# An antibody Fv against an Archaeoglobales DUF5619 domain-containing protein

Target sequence: MKEVKVKIEGLELDFEKAKAIADILVGGTLIAWSDGKRSYPDVVCCSIDDKPGWMVYGETRGNVKVEINNYTFYYLSDEEAEH

Starting Fv: VH: DVQLQESGPSLVKPSQTLSLTCSVTGDSITSTLWSWIRKFPGNRLEYMGFVDSKGNTFYNPSLKSRISITRDTSKNQYYLDLNSVTTEDTATYYCANLGLDYWGQGTLVTVSA VL: DIVLTQSPATLSVTPGNSVSLSCRASQSVDIFLHWYQQKSHESPRLLIKYVSQSLSGIPSRFSGSGSGTDFTLSINSVETEDFGMYFCQQEVSESLTFGGGTKLEIK

Computed backbone of the complex, before any changes:
């Protein structure tokens, strides 16, 4: 799992701005996310290290994790990201 | 790289228990979730269930009373037990990860008197 | 249960022509729709994930489209190696189901 961490100061982020930044950095398909309060997808199962279901889904199906401030995004991306 | 291999009997009599083993190499079976799938004559695929890293299971409701999926972390193997089989359980059985990215080669199990 | 209905059941095509395979879901599966190929005596092979996500090692003549309940796998300029079974699969929550398949055969 490739991990990318970004801290943005001096700008108020909403979901759409954070997602747009993550999309530019990675590309591919956004498959799971959280803003710290809401999460997607709603997954009822499954335990790996007592992680919440959306995180288990993202980690088992994705290949890139992006954290931007309080937002977490999981992508299924091609190995070569578009610039 | 992750590899999966099914093993077990190719012939099982009606009313017996079908028992299969999946051997996993290239990763620990505690690192993700593992599945069983079967393909019937006539090309219908059925998802049977999975086991998670703590040994918790999900079973297809159509199989719930007959199916058991277990694991042995020391052998890096997980298992399928299907009780009270009939000829309708004749199928090719596959092990796979939960995301269905990695599949074993499959093993045909025939249920016949 | 989410039912996936694939059509046609059998599709006969001359190599070099293009085809489209249909998968319809009984309720929305959002982006959680994947396509597999299975040739005789082989395990299923993943072709397309999340409706349209291309995968390393899969020929570019395979592409996916659709949304919600209606999905299409397209094969541009079918090659002789493409004949076999094609399945759609959904994974909304833990409810994984497959379509009934489309057999692609030589005309």
């Amino acid at each position: 799992m490739k991990e990318v961490k970004v801290k943005i100061e001096g700008l108020e982020l909403d979901f759409e701005k954070a997602k747009a930044i993550a999309d530019i950095l990675v590309g591919g398909t956004l498959i799971a996310w959280s803003d710290g309060k809401r999460s997607y997808p709603d997954v009822v199962c499954c335990s790996i290290d007592d992680k919440p279901g959306w995180m288990v889904y993202g980690e088992t199906r994705g290949n890139v994790k992006v954290e931007i401030n309080n937002y977490t995004f999981y992508y299924l991306s091609d190995e070569e990201a578009e610039h | 790289d992750v590899q999966l291999q099914e093993s077990g009997p190719s012939l099982v009599k009606p009313s017996q228990t079908l028992s299969l083993t999946c051997s996993v190499t290239g990763d620990s079976i505690t690192s993700t979730l593992w599945s069983w799938i079967r393909k019937f004559p006539g090309n219908r695929l059925e998802y049977m269930g999975f086991v998670d890293s703590k040994g918790n299971t999900f079973y297809n409701p159509s199989l719930k009373s007959r199916i058991s999926i277990t694991r042995d972390t020391s052998k890096n193997q997980y298992y399928l037990d299907l009780n009270s089989v009939t000829t309708e359980d004749t199928a090719t059985y596959y092990c796979a990860n939960l995301g269905l990215d990695y599949w074993g080669q499959g093993t045909l199990v025939t249920v016949s008197a | 249960d989410i039912v996936l209905t694939q059509s046609p059941a059998t599709l006969s095509v001359t190599p070099g022509n293009s085809v489209s395979l249909s998968c319809r879901a009984s309720q929305s599966v959002d982006i959680f729709l994947h396509w597999y190929q299975q040739k005789s005596h082989e395990s299923p092979r993943l072709l397309i994930k999340y409706v349209s996500q291309s995968l390393s090692g899969i020929p570019s003549r395979f592409s996916g489209s659709g949304s919600g309940t209606d999905f299409t796998l397209s094969i541009n300029s079918v090659e002789t190696e493409d004949f076999g079974m094609y399945f759609c699969q959904q994974e909304v929550s833990e409810s994984l189901t497959f379509g009934g398949g489309t057999k692609l055969e030589i005309k």

The site on this DUF5619 protein combines strand residues T29, I31 and L76, helix residues Y57 and R61, and a loop running from Y40 to D50. In the starting design, VL covers the strands, Y57 and the early part of the loop, while VH meets the loop from C45 onward. Both reach R61. Numbering is sequential along each chain.

All structures here are predicted, and every binding outcome is computed from them, not measured. Each trial is built on and compared with the current lead, initially the starting design. Mutations carry forward only where stated.

## CDR-H2 and the VL loops

Trial 1, VH K54Y / VL Y50V, is predicted to weaken binding greatly. VL Y50 lies against target T29, I31, Y57 and L76 and hydrogen-bonds to Y57, whereas valine only grazes Y57. VH Y54 gives up the lysine's salt bridge to target D50 and finds no lasting partner. The Fv shifts on the target, and either loss could be responsible.

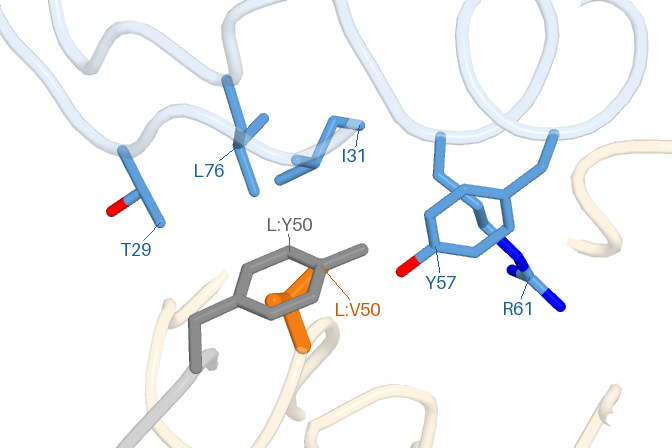
VL Y50V, with the old side chain in gray, the new one in orange and target T29, I31, Y57, R61 and L76 in blue. Here and below, any dashes link polar atoms that lie close in one sampled model; the discussion ignores those that don't recur across predictions.

In trial 2, VH D52E / VL E94D leaves predicted binding about the same. VH E52 rests against target S47 without the aspartate's hydrogen bond to its backbone. The shorter VL D94 loses the glutamate's bonds to the backbone of target V44 and C45. These loop hydrogen bonds therefore seem dispensable.

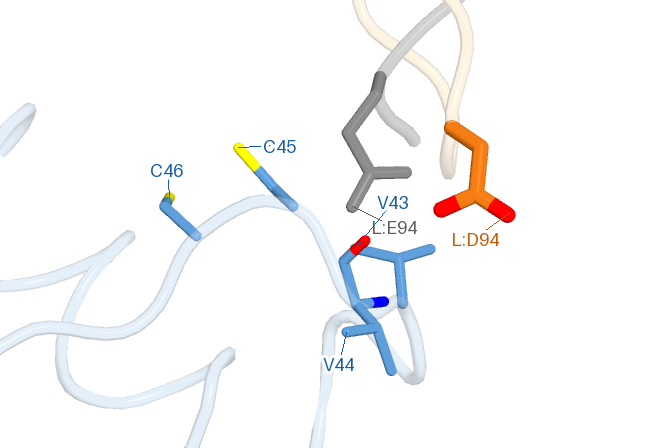
VL E94D beside target V43, V44, C45 and C46.

Trial 3 gives a poorer predicted binder with VH F50Y / VL F32V. The VL F32 ring contacts target Y40, P41 and Y57, a surface that valine hardly reaches, and VL Y50 and E91 also lose contacts with Y57. The ring may thus support its neighbors. VH Y50 keeps target C46 but loses C45, which could contribute too.

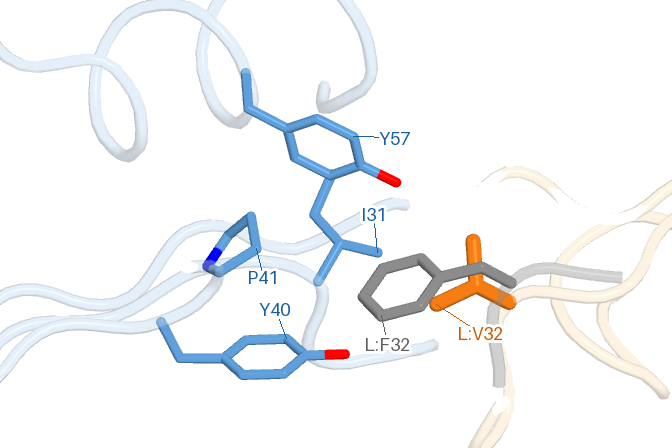
VL F32V with target I31, Y40, P41 and Y57.

Trial 4, VL F32Y/E91D, is predicted to improve binding. VL Y32 retains the phenylalanine's contacts, adds target I31 and hydrogen-bonds to that residue's backbone. VL D91, though shorter than glutamate, preserves the hydrogen bond to target Y57 and the salt bridge to R61. The new hydroxyl is a plausible source of the gain, although the mutations are not separated. Both enter the current lead.

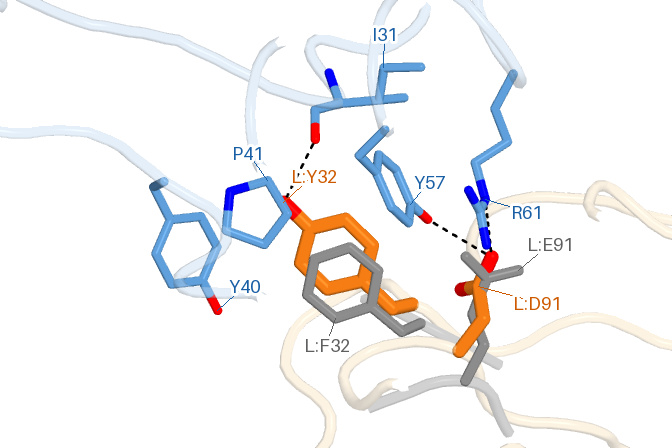
VL F32Y/E91D among target I31, Y40, P41, Y57 and R61.

## The surface around target I31 and Y57

With VL Y32V/Y50Q, trial 5 is far less likely to bind, by the model. VL V32 touches target P41, V43 and Y57 but loses Y40 and the bond to the I31 backbone. Of the tyrosine's partners, VL Q50 keeps only target I31. The Fv moves, and VL D91 loses its bond to target Y57, suggesting that the two rings help position the whole binder.

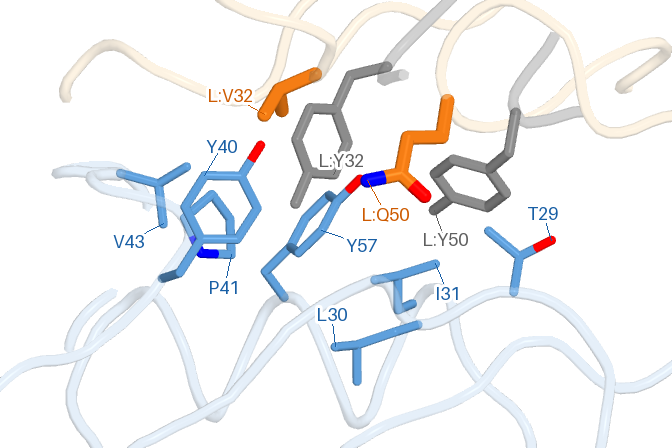
VL Y32V/Y50Q near target T29, I31, Y40, P41, V43 and Y57.

VL Y50R/V92N, in trial 6, is expected to be a much weaker binder. The model cannot place this variant reliably, so its contacts offer no explanation. VL V92 only brushes target Y40 and V43 in the current lead, making the loss of VL Y50 the likelier cause. A flexible, charged arginine may suit that largely nonpolar patch poorly.

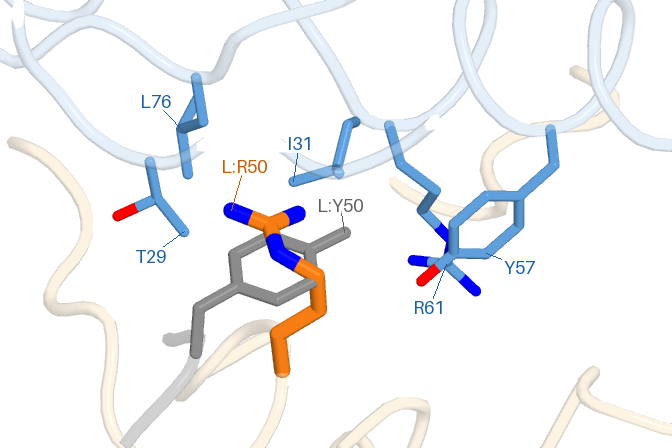
VL Y50R with target T29, I31, Y57, R61 and L76.

Trial 7 combines VH L33K / VL Y32L and is predicted to impair binding severely. VL L32 still meets target Y40, P41 and Y57, but loses I31 and cannot hydrogen-bond through its side chain. VH K33 settles against target T60, which leucine only skims, bringing a positive charge near R61. The Fv shifts and VL Y50 parts from target Y57. Nonpolar bulk alone may be insufficient at VL 32, though the lysine could share the blame.

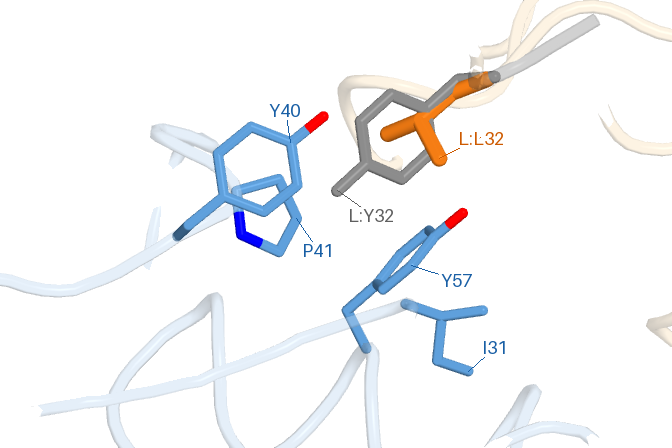
VL Y32L facing target I31, Y40, P41 and Y57.

In trial 8, VH G99V / VL Y50H makes a much poorer predicted binder. VL H50 stays against target T29, I31 and L76 but loses both the packing and the hydrogen bond with Y57. VH V99 adds contact with target T60 and R61, where glycine offers almost none. The smaller VL ring may fall short of Y57, or valine may strain a VH loop that suits glycine.

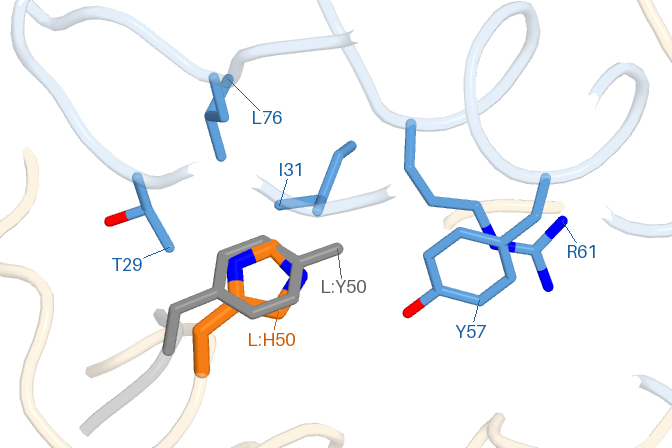
VL Y50H alongside target T29, I31, Y57, R61 and L76.

## The C46–D50 loop and the neighboring helix and strands

Trial 9, VH K54H/G99D, is predicted to weaken binding. VH H54 contacts target I48 and D49 and hydrogen-bonds to the D49 backbone, but the mostly neutral histidine forfeits the salt bridge to D50. VH D99 lies against target R61 without forming a salt bridge. The added contacts apparently do not repay the loss of the lysine, the glycine or both.

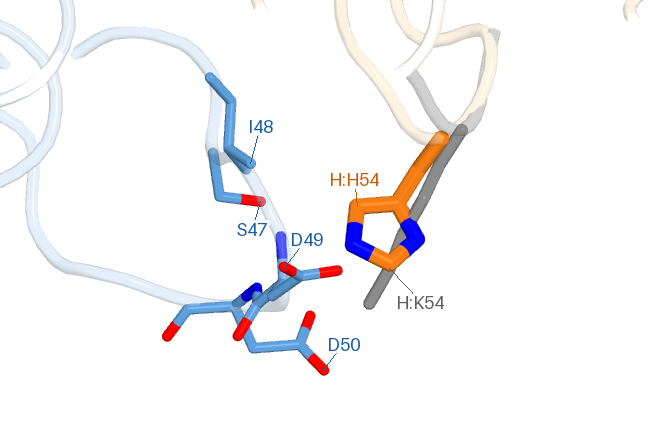
VH K54H next to target S47, I48, D49 and D50.

For trial 10, VH F50Y / VL Y32W is expected to be a far weaker binder. VL W32 keeps the tyrosine's contacts, including the bond to the target I31 backbone, and also reaches W33. VH Y50 still touches target C46. Elsewhere, VL D30 loses its hydrogen bond to target Y40 and VL E94 leaves V43. These small changes do not readily explain so large a drop. Tryptophan may crowd the site, but VH F50Y, also present in trial 3, is suspect as well.

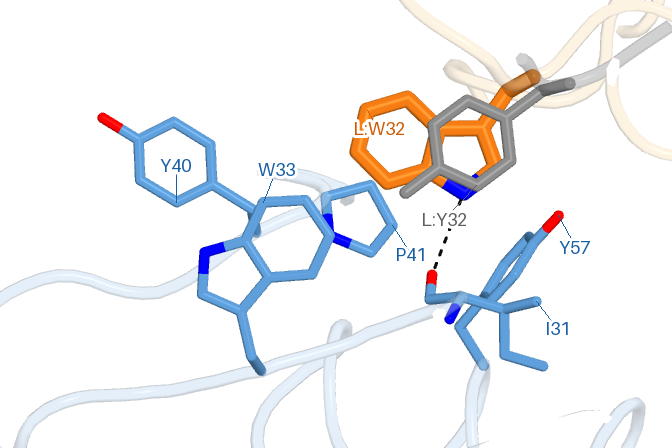
VL Y32W with target I31, W33, Y40, P41 and Y57.

Trial 11, VH L33I / VL Y50S, is much less likely to bind, by the model. VH I33 makes closer contact than leucine, with target C46 and I48. VL S50, however, scarcely reaches target T29, I31 and L76 and loses Y57. A hydroxyl seems of little use here without a ring to fill the space and carry it to its partner.

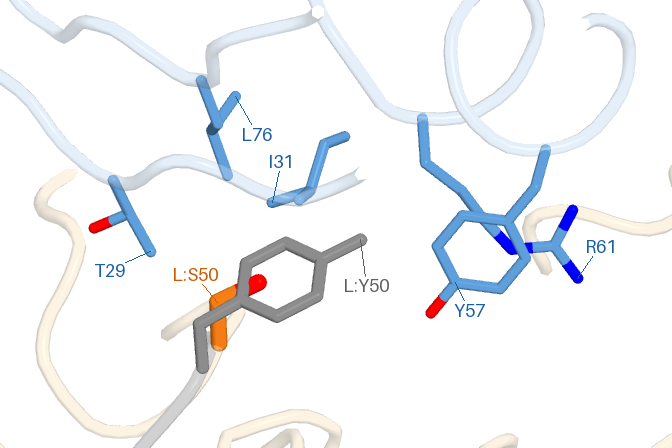
VL Y50S opposite target T29, I31, Y57, R61 and L76.

In trial 12, VH D52S/S53P is predicted to strengthen binding. In the current lead, VH D52 only grazes target C46 and VH S53 has no stable contact. The new VH S52 sits against target I48 and hydrogen-bonds to D49, while VH P53 lightly touches D49. The VH K54 backbone and VH N56 also gain bonds to D49, and VH L98 reaches target T60. Removing a negative charge may let this acidic loop approach, and proline may stiffen CDR-H2. Both mutations join the current lead.

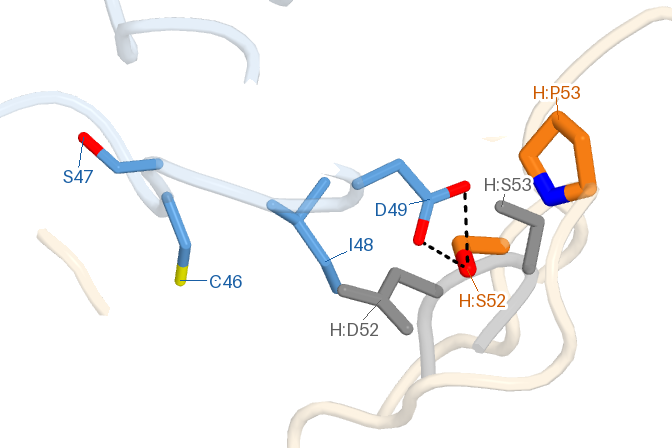
VH D52S/S53P beside target C46, S47, I48 and D49.

## The rim of the interface and CDR-L1

Trial 13, VH L33Y/L98F, is neither a better nor a poorer predicted binder. VH Y33 adds target I48 and T60 to the leucine's contact with V56, and VH F98 adds C46 to T60 and R61. Meanwhile, VH K54 loses its salt bridge to target D50. The larger rings fit, but any benefit may be offset by that loss.

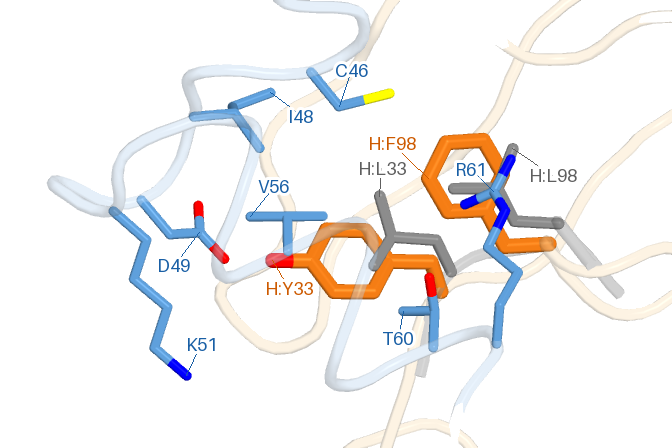
VH L33Y/L98F near target C46, I48, V56, T60 and R61.

Predicted binding is also essentially unchanged in trial 14, VH F58E / VL E94W. VH E58 keeps the phenylalanine's contact with target C45 and adds C46. VL W94 rests on C45, which the glutamate only brushes. This edge appears tolerant of quite different side chains, at least when they are exchanged together.

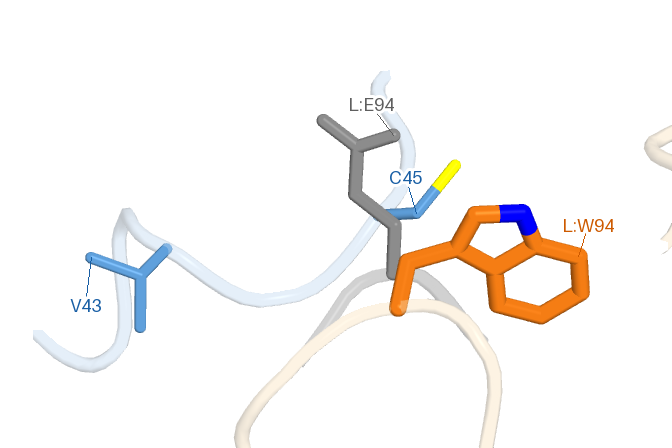
VL E94W with target V43 and C45.

Trial 15, VH I29V/T57A, is about as likely to bind as the current lead, by the model. VH 29 has no persistent target contact in either form, and VH 57 stays at the fringe of target I48. VH F50 loses contact with target C46 at no evident cost. The result fits the peripheral location of both mutations.

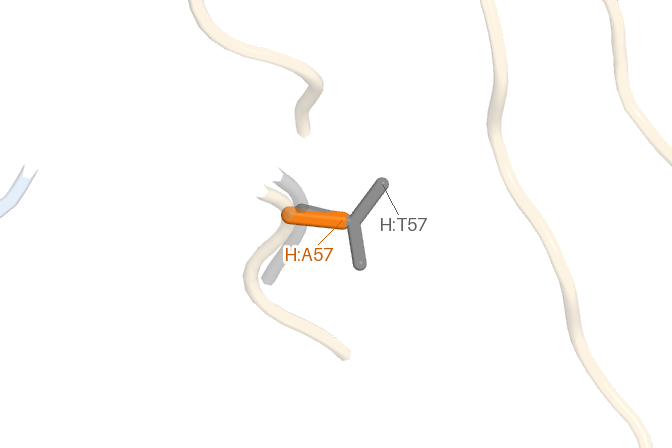
VH T57A, with no target residue close enough to be drawn.

Trial 16, VL I31V/Y32F, is predicted to impair binding. VL F32 keeps target Y40, P41 and Y57 but loses the contact and backbone hydrogen bond with target I31. VL 31 is marginal either way, skimming target T29 and L30 as isoleucine and Y40 as valine. Since VL D91 remains, this supports the hydroxyl as the useful change in trial 4, without fully isolating it.

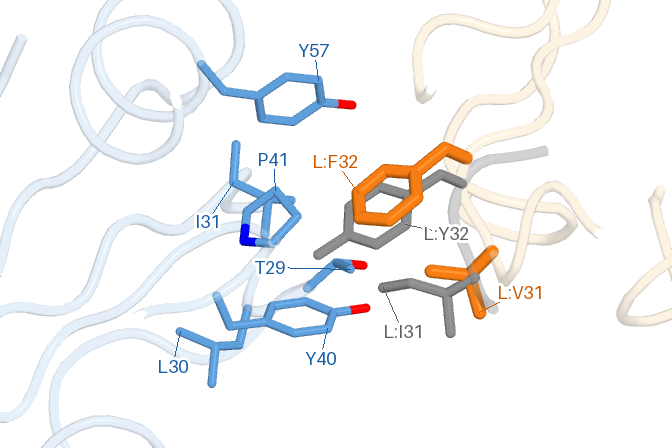
VL I31V/Y32F among target T29, L30, I31, Y40, P41 and Y57.

## The whole interface

The best design comes from trial 12 and carries VH D52S/S53P and VL F32Y/E91D. It is a better predicted binder than the starting Fv, and its interface is modelled with confidence.

Final Fv: VH: DVQLQESGPSLVKPSQTLSLTCSVTGDSITSTLWSWIRKFPGNRLEYMGFVSPKGNTFYNPSLKSRISITRDTSKNQYYLDLNSVTTEDTATYYCANLGLDYWGQGTLVTVSA VL: DIVLTQSPATLSVTPGNSVSLSCRASQSVDIYLHWYQQKSHESPRLLIKYVSQSLSGIPSRFSGSGSGTDFTLSINSVETEDFGMYFCQQDVSESLTFGGGTKLEIK

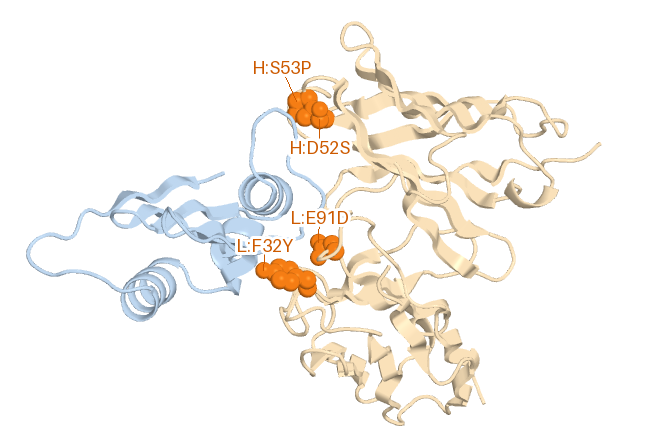
The final complex, with the target in pale blue, the Fv in pale orange and side chains that differ from the start as orange spheres.

The predictions favor tyrosines at VL 32 and VL 50, gathered around target I31 and Y57. Each combines a broad ring with a hydrogen bond, VL Y32 to the I31 backbone and VL Y50 to Y57. Every variant that replaces either tyrosine is a poorer predicted binder, though always with a second mutation present. Smaller, aliphatic, charged and even other aromatic replacements are best avoided. Beside them, the favored designs keep an acidic VL 91 to engage target Y57 and R61.

On the VH side, the predictions favor a small, neutral hydrogen-bonding residue at 52 together with proline at 53, with K54 and N56 completing the approach to target D49 and D50. VH F50 and G99 are safer left alone, since their replacements appear only in weaker predicted binders. VH 29, 57 and 58 and VL 94 look permissive, and extra aromatic bulk at VH 33 and 98 brings no predicted gain.